Antibody Fv designs against a Caulobacter toxin

A tryptophan in a loop marks one side of this site on a Caulobacter toxin, which also takes in strands and helices. The structures are computed, and every statement about binding rests on prediction rather than measurement.

Target: MSHYELTPLARFDMREIWTYTVRQWGRRVADGYIRDLSTTLEKIAREPYVGVAAEWIEEDCRKYVFRSHVIFYTPMKEGVVVARILHQQMDAPSRLG

Starting Fv: VH: QVQLVQSGAEVKKPGSSVKVSCKASGGTLYKYLVSWVRQAPGQGLEWMGGIVPIFDFTNYAQKFQGRVTITADESTSTAYMELSSLRSEDTAVYYCARENPFKIRRRPGNYDDDEIWGQGTTVTVSS VL: QSALTQPASVSASPGQSITISCTGTSSDPVDIDLVSWYQQHPGKAPKLLIFDVSIRPSGVSHRFSGSKSGNTASLTISGLQAEDEADYYCSSYVGRFTIVFGTGTKVTVL

Backbone model:
């Protein structure tokens, strides 16, 4: 059964996205965004080659654009490993401060 | 093997600026997180800021915001840290370090850790 | 501005095991799952021993191991040797591409 695995950094990225989205648009919007992101990760796990090659990172790395974020992942035998989920424009750390 | 080679020691007066370089020999800084870390005499490690050149992204520790500027020149594989308005408490050894911000594993059980540290640059601020 | 607290010093005799703690504080949230450990000998740059709590880079002795429990990460050095006398630091992420170091621990081999 295909599944996705989050690296510790990818898990951290998802928490940061939720936190930022809560701060900007409230919890309801943030929960919805994370739910839709998780659904997208499940889709990628079923179709690991749906993203495009991101060879500038690593030879086997692929990326998939989801709304304002880019999902960086590596295909595996039974799904994918999600390496990072980064904002498309690399937002400034001011959202942490 | 990739090495980070930093510029030489500097002696500075209060109120001046210092710019330390960090060159990747045998490799690149482009896709990496390059951090600047300092260590005052007898003190611990203190992260100052970092750059990810491929994303044109920089971030600074709040303590140094406004006084530190971190840049990179991909054509020479060199990163720079400039600290302005120097004070005596800025006397320290300044390190650069390069790490892979993606930590992508190439094989099960094979952990590709590309973290490399420069040799350090001593900056002394005194009158 | 450290959000990671370590004991100031730890000592033990050769052959013994020691454990160094690294505890996050409530004032600066850190991710314990992203803790790294560094060894630093006098006059030298830090050397990475452990990342992501428990992963050893190639070339690092199996005498070094990492773990976590709750909001505390731990580095264990087994079979303590004279060359293990050094300063040890933990670190973690506190934001996107933003790192904090622990307060540091001096290890003395008696």
């Amino acid at each position: 059964m295909s599944h996705y695995e989050l690296t510790p950094l990818a898990r951290f990225d998802m928490r940061e996205i939720w936190t930022y989205t809560v701060r900007q648009w409230g919890r309801r919007v943030a929960d919805g965004y994370i739910r839709d992101l998780s659904t997208t990760l499940e889709k990628i796990a079923r179709e690991p080659y749906v993203g495009v090659a991101a060879e500038w990172i690593e030879e086997d790395c692929r990326k998939y654009v989801f709304r304002s974020h880019v999902i960086f992942y590596t295909p595996m035998k039974e799904g994918v490993v999600v390496a990072r989920i980064l904002h498309q424009q690399m937002d400034a750390p001011s959202r942490l401060g | 093997q990739v090495q980070l080679v930093q510029s030489g020691a500097e002696v500075k007066k209060p109120g001046s600026s210092v710019k330390v370089s960090c060159k990747a020999s045998g490799g690149t800084l482009y896709k990496y997180l390059v951090s600047w870390v300092r260590q005052a005499p007898g003190q611990g490690l203190e992260w100052m800021g970092g750059i990810v050149p491929i994303f044109d992204f920089t971030n600074y520790a709040q303590k140094f915001q406004g006084r530190v500027t971190i840049t990179a020149d991909e054509s020479t594989s060199t990163a720079y840290m400039e600290l302005s308005s120097l004070r005596s408490e800025d006397t320290a050894v300044y390190y650069c370090a390069r790490e892979n911000p993606f930590k992508i594993r190439r094989r099960p059980g094979n952990y590709d850790d590309d973290e490399i540290w420069g040799q350090g640059t001593t900056v002394t601020v005194s009158s | 501005q450290s959000a990671l607290t370590q004991p100031a010093s730890v000592s033990a005799s050769p052959g013994q095991s020691i454990t160094i703690s690294c505890t996050g504080t409530s004032s600066d949230p850190v991710d314990i799952d992203l803790v790294s450990w560094y060894q630093q000998h006098p006059g030298k740059a830090p050397k990475l021993l452990i990342f992501d709590v428990s992963i050893r880079p190639s070339g690092v002795s199996h005498r070094f191991s990492g773990s976590k429990s709750g909001n505390t990460a731990s580095l264990t050095i087994s079979g303590l040797q004279a060359e293990d006398e050094a300063d040890y630091y933990c670190s973690s992420y506190v934001g996107r591409f933003t790192i904090v170091f622990g307060t540091g621990t001096k290890v003395t081999v008696l």

H: and L: mark the antibody's heavy and light chains, each numbered sequentially; unprefixed residues belong to the toxin. Each design is built on and compared with the working design, the best so far.

Design 1. With H:F55V, H:F102L, H:I104V and L:D31G, the modelled interface deteriorates sharply. At the CDR-H3 position H:102, leucine keeps I57 and R84 but loses F72 and L86, which the ring reached. H:V55 also loses L86, H:V104 makes only glancing contact, and the pose shifts. L:D33 takes over L:D31's salt bridge to R15. Shrinking several hydrophobic side chains together probably costs too much packing.

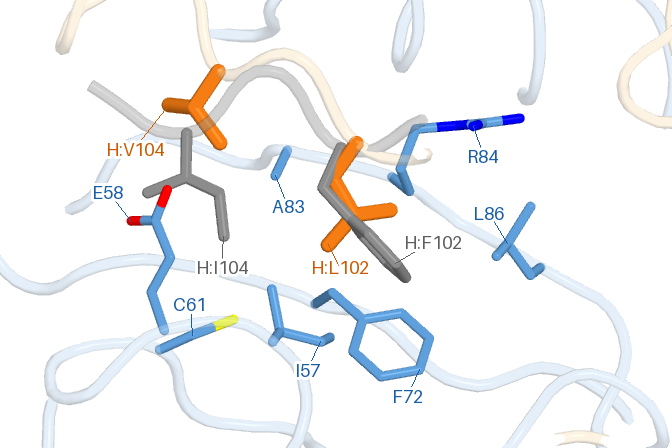
H:F102L and H:I104V near I57, F72, A83 and R84, with old side chains gray, new ones orange and target residues blue. Only one of the repeated predictions is pictured each time, with dashes for its possible hydrogen bonds; the description keeps to bonds found in a majority of the models.

Design 2. H:I54D, H:N100R, L:L34F and L:G95P together are predicted to be severely damaging. No reliable pose emerges, so the cause is uncertain. Aspartate may be a poor substitute for H:I54 against W56, and phenylalanine may crowd L:L34's place against P8, L9 and F12.

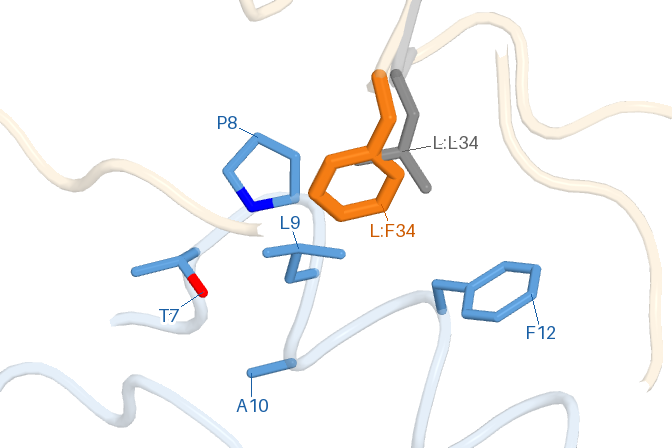
L:L34F, overlaid on the earlier pose, near P8, L9 and F12.

Design 3. H:I104V alone is predicted to be neutral. Isoleucine rests against E58, C61 and A83, valine against V81 and A83. This patch apparently accepts either beta-branched hydrophobic side chain. The working design stays unchanged.

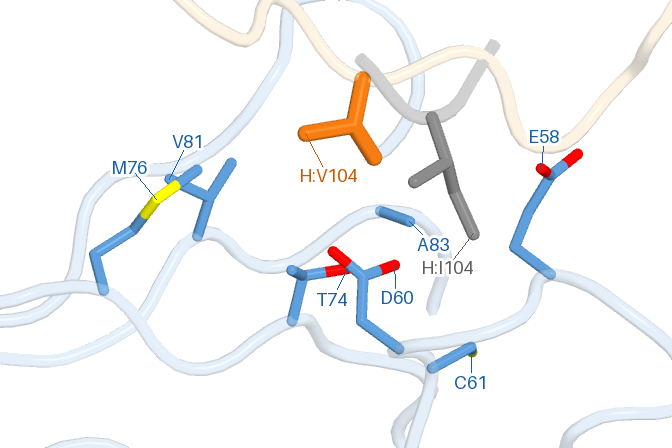
H:I104V near E58, C61, V81 and A83.

Design 4. H:K31N, H:I54L, L:D31W and L:R96W are predicted to be tolerated as a set, and are not kept. In a shifted pose, H:31 moves its backbone hydrogen bond from I57 to W56, which H:L54 still contacts. L:W96 retains M90, adding E16 and a hydrogen bond to D13. L:W31 leaves the target, but L:D28 pairs with R15 and L:V30 covers F12, plausibly compensating.

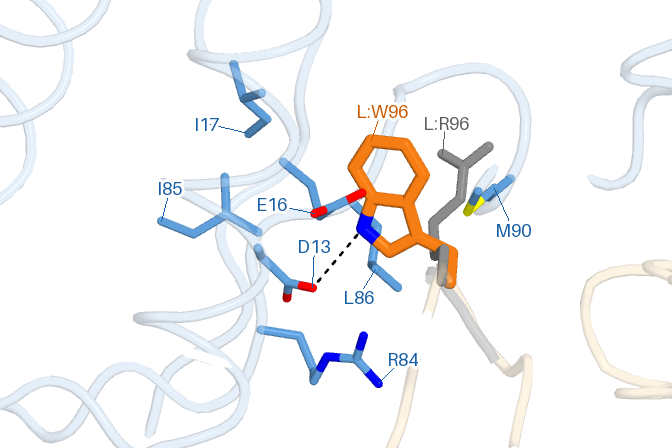
L:R96W near D13, E16 and M90.

Design 5. The variant carrying H:I104L, H:R105Y, L:L34F and L:D52F underperforms badly in silico. The new aromatics all find partners: T7 and V81 for H:Y105, and the P8–L9 helix for both phenylalanines. H:L104, however, keeps only E58. Leucine's different branching may fit poorly beside A83, though the edit is not isolated.

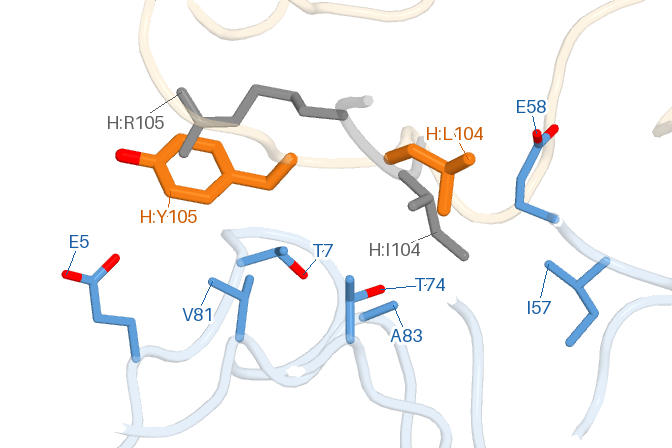
H:I104L and H:R105Y near T7, E58, V81 and A83.

Design 6. H:N100Y, H:F102L, H:I104S and L:D31Q are predicted to be strongly deleterious. The model cannot place this Fv with confidence. Weakening two hydrophobic CDR-H3 contacts while removing the charge opposite R15 is a plausible cause.

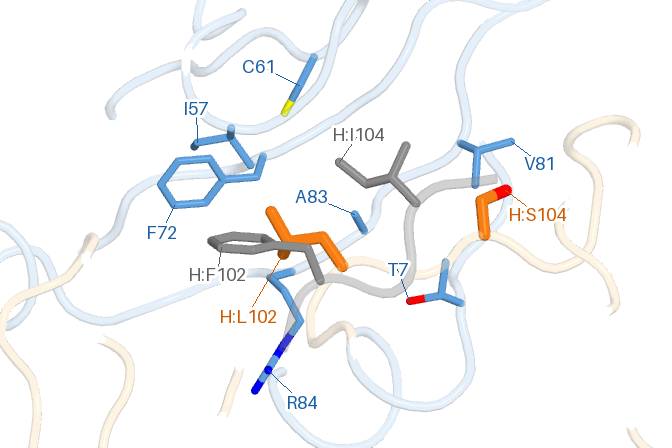
H:F102L and H:I104S near I57, F72, A83 and R84.

Design 7. Under H:N59D, H:R105Y and L:L34F, the modelled interface deteriorates. H:59 stays off the target, H:Y105 reaches P8, and L:F34 keeps leucine's three partners. Elsewhere, H:K103 loses L9 and L:R96 gains a backbone hydrogen bond with R84. These contacts offer no clear explanation.

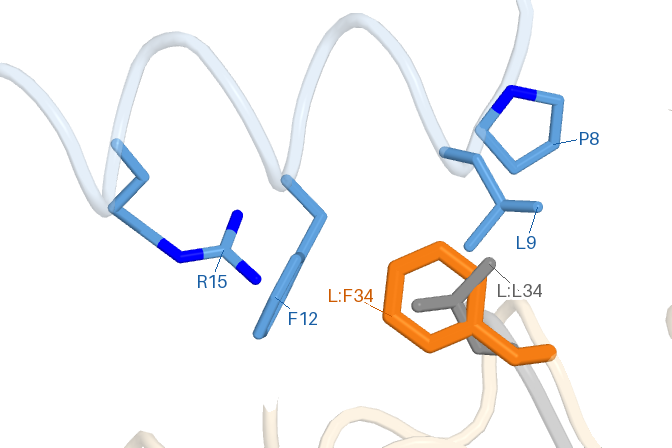
L:L34F near P8, L9 and F12.

Design 8. Combining H:F57I, H:N59H, H:F102P and L:L34F is predicted to be highly damaging. Without a dependable pose, only the old contacts offer clues. The edits remove the ring against M90 and the ring spanning I57, F72, R84 and L86, and proline also constrains the CDR-H3 backbone.

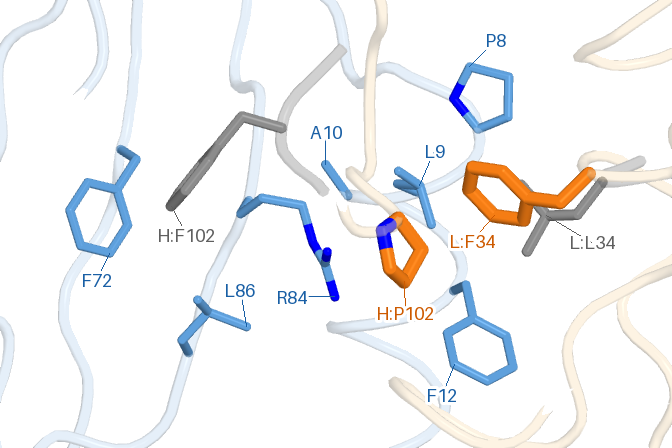
H:F102P and L:L34F, overlaid on the earlier pose, near F72, R84, L9 and F12.

Design 9. With H:F57M, H:I104L and L:F97L, the Fv underperforms by a wide margin in silico. H:M57 preserves the M90 contact, but H:L104 has no stable partner. In CDR-L3, L:L97 merely grazes R84, where phenylalanine covered R84, L86 and M90. Lost packing at either position could be responsible.

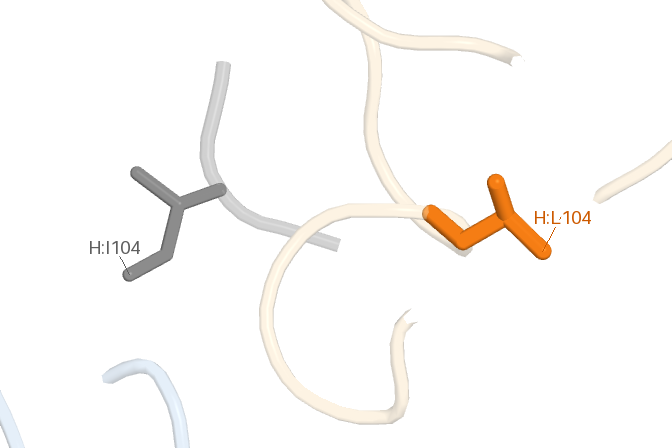
H:I104L, with the old binder overlaid on the new pose and no target residue close enough to draw.

Design 10. H:Y30R, in CDR-H1, is predicted to be neutral. Neither side chain holds a contact with the toxin, which fits the indifference. The starting Fv remains the working design.

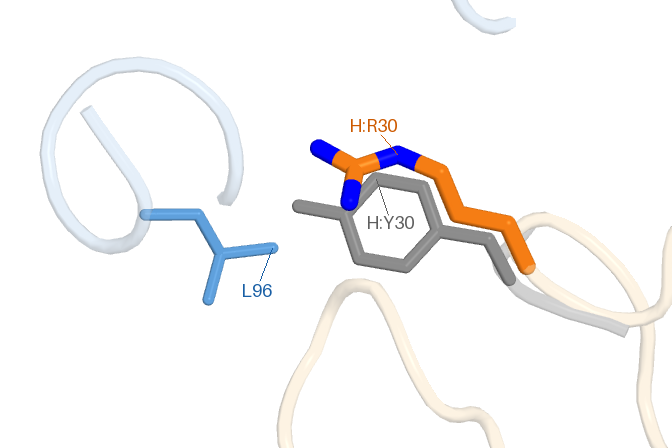
H:Y30R with target residue L96.

Design 11. H:R106G is predicted to be beneficial and enters the working design. This CDR-H3 edit gives up a salt bridge with E58. Meanwhile H:F55 trades W56 for F72, H:I104 leaves E58, and L:Y93 gains a hydrogen bond to R84. Glycine may let the loop settle differently, an indirect gain that outweighs the lost ion pair.

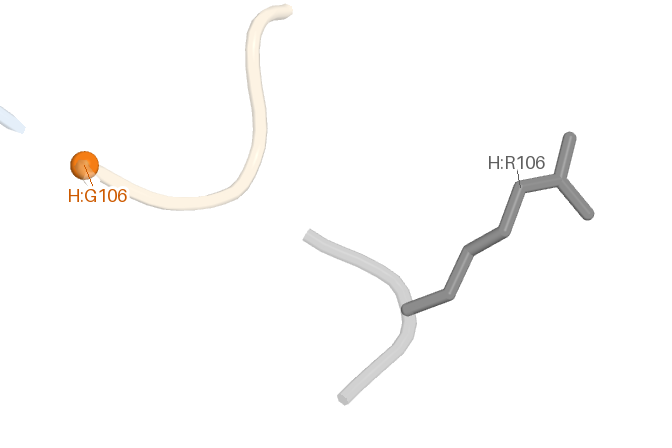
H:R106G, with the old binder overlaid on the new pose and no target residue close enough to draw.

Design 12. After H:P101N, H:I104S and H:D113S, the modelled interface deteriorates greatly. H:N101 keeps the backbone hydrogen bond to R84, adds another and contacts L9, while H:S113 removes a like charge near E58. But H:S104 exchanges packing on V81 and A83 for a hydrogen bond to T74, and L:Y93 releases R84. The polar gains seemingly cannot replace hydrophobic packing, or perhaps proline's rigidity.

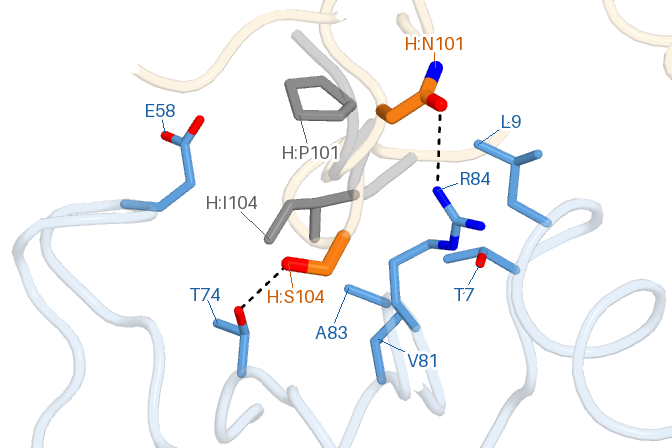
H:I104S and H:P101N near T74, V81, A83 and R84.

Design 13. H:Y30R, H:I104V and L:R96T outperform the working design in silico, and all are carried forward. H:R30 brushes W56, H:V104 keeps V81 but not A83, and L:Y93 loses its bond to R84. L:T96 meets M90, which the arginine no longer reached. The heavy-chain edits were each neutral earlier, hinting at threonine, but the background has since changed and credit remains uncertain.

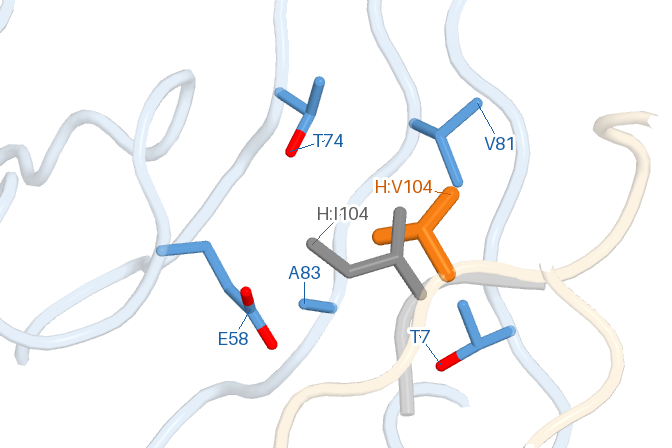
H:I104V near V81 and A83.

Design 14. H:L33F, H:K103R, H:D112N and L:L34V are predicted to be advantageous and join the working design. H:F33 and H:N112 make no lasting contact, and H:R103 skims T7 and L9. The smaller L:V34 keeps P8 and L9 but gives up F12, while L:D33 replaces L:D31 against F12 and R15. H:F102 loses L86. Valine may give CDR-L1 room to reseat, though no edit is isolated.

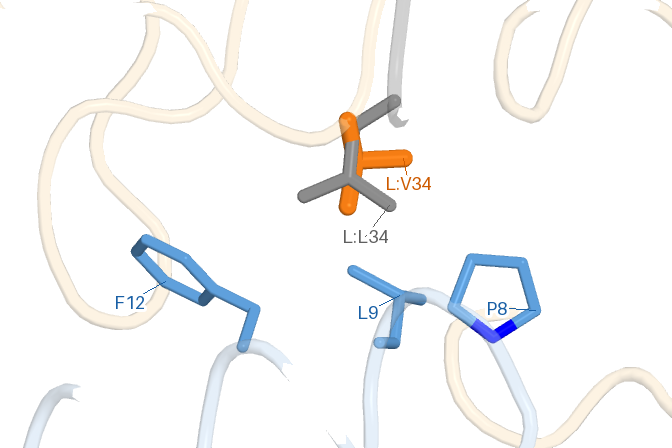
L:L34V near P8, L9 and F12.

Design 15. H:R30F, H:R107S and L:Y93E are predicted to be markedly deleterious. H:F30 loses the faint W56 contact, H:S107 forfeits a salt bridge with D60, and L:E93 keeps F12 but loses L9. H:R103 moves onto L9 and L:D31 returns to F12 and R15. The missing ion pair and a charge placed against a hydrophobic helix face are both plausible causes.

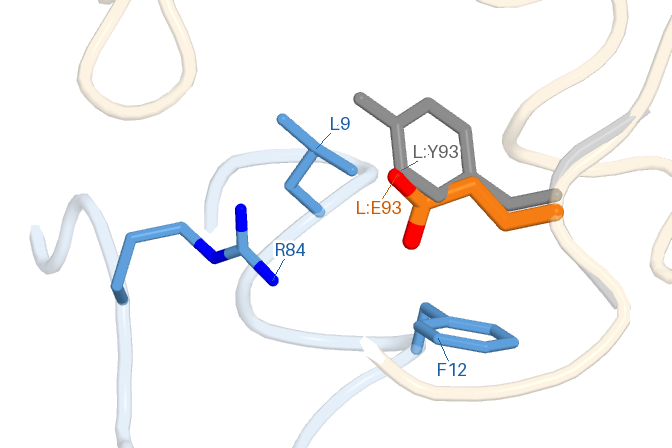
L:Y93E near L9, F12 and R84.

Design 14 is the best overall, with a confident modelled interface predicted to be far better than the start. It carries H:Y30R, H:L33F, H:K103R, H:I104V, H:R106G, H:D112N, L:L34V and L:R96T.

Final Fv: VH: QVQLVQSGAEVKKPGSSVKVSCKASGGTLRKYFVSWVRQAPGQGLEWMGGIVPIFDFTNYAQKFQGRVTITADESTSTAYMELSSLRSEDTAVYYCARENPFRVRGRPGNYNDDEIWGQGTTVTVSS VL: QSALTQPASVSASPGQSITISCTGTSSDPVDIDVVSWYQQHPGKAPKLLIFDVSIRPSGVSHRFSGSKSGNTASLTISGLQAEDEADYYCSSYVGTFTIVFGTGTKVTVL

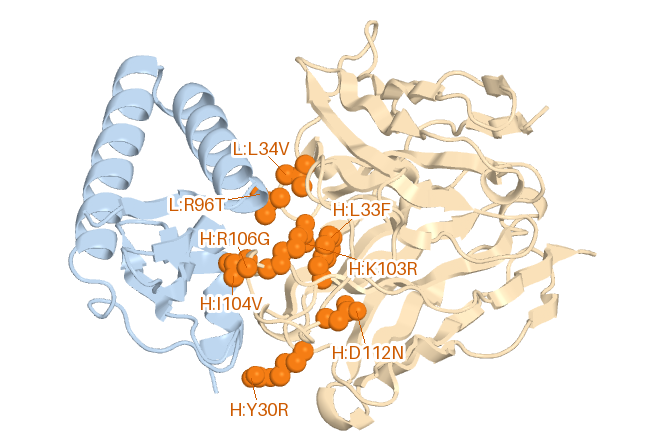
The final complex, target pale blue and binder pale orange, with side chains changed from the start as orange spheres.

The predictions favor aromatic cover across the site: H:F102 on I57, F72 and R84, H:F55 and L:F97 on L86 and M90, H:F57 on M90, and L:Y93 on L9 and F12. They favor valine or isoleucine at H:104 beside V81 and A83, and aliphatic side chains at H:54 against W56 and at L:34 against P8 and L9. The best model also keeps H:P101's backbone bond to R84, a CDR-L1 aspartate opposite R15, H:K31 opposite E58 and H:R107 opposite D60, yet glycine beats a salt-bridging arginine at H:106. Avoid shrinking the aromatics, leucine or serine at H:104, phenylalanine at L:34 and glutamate at L:93, bearing in mind that these warnings all come from combined edits.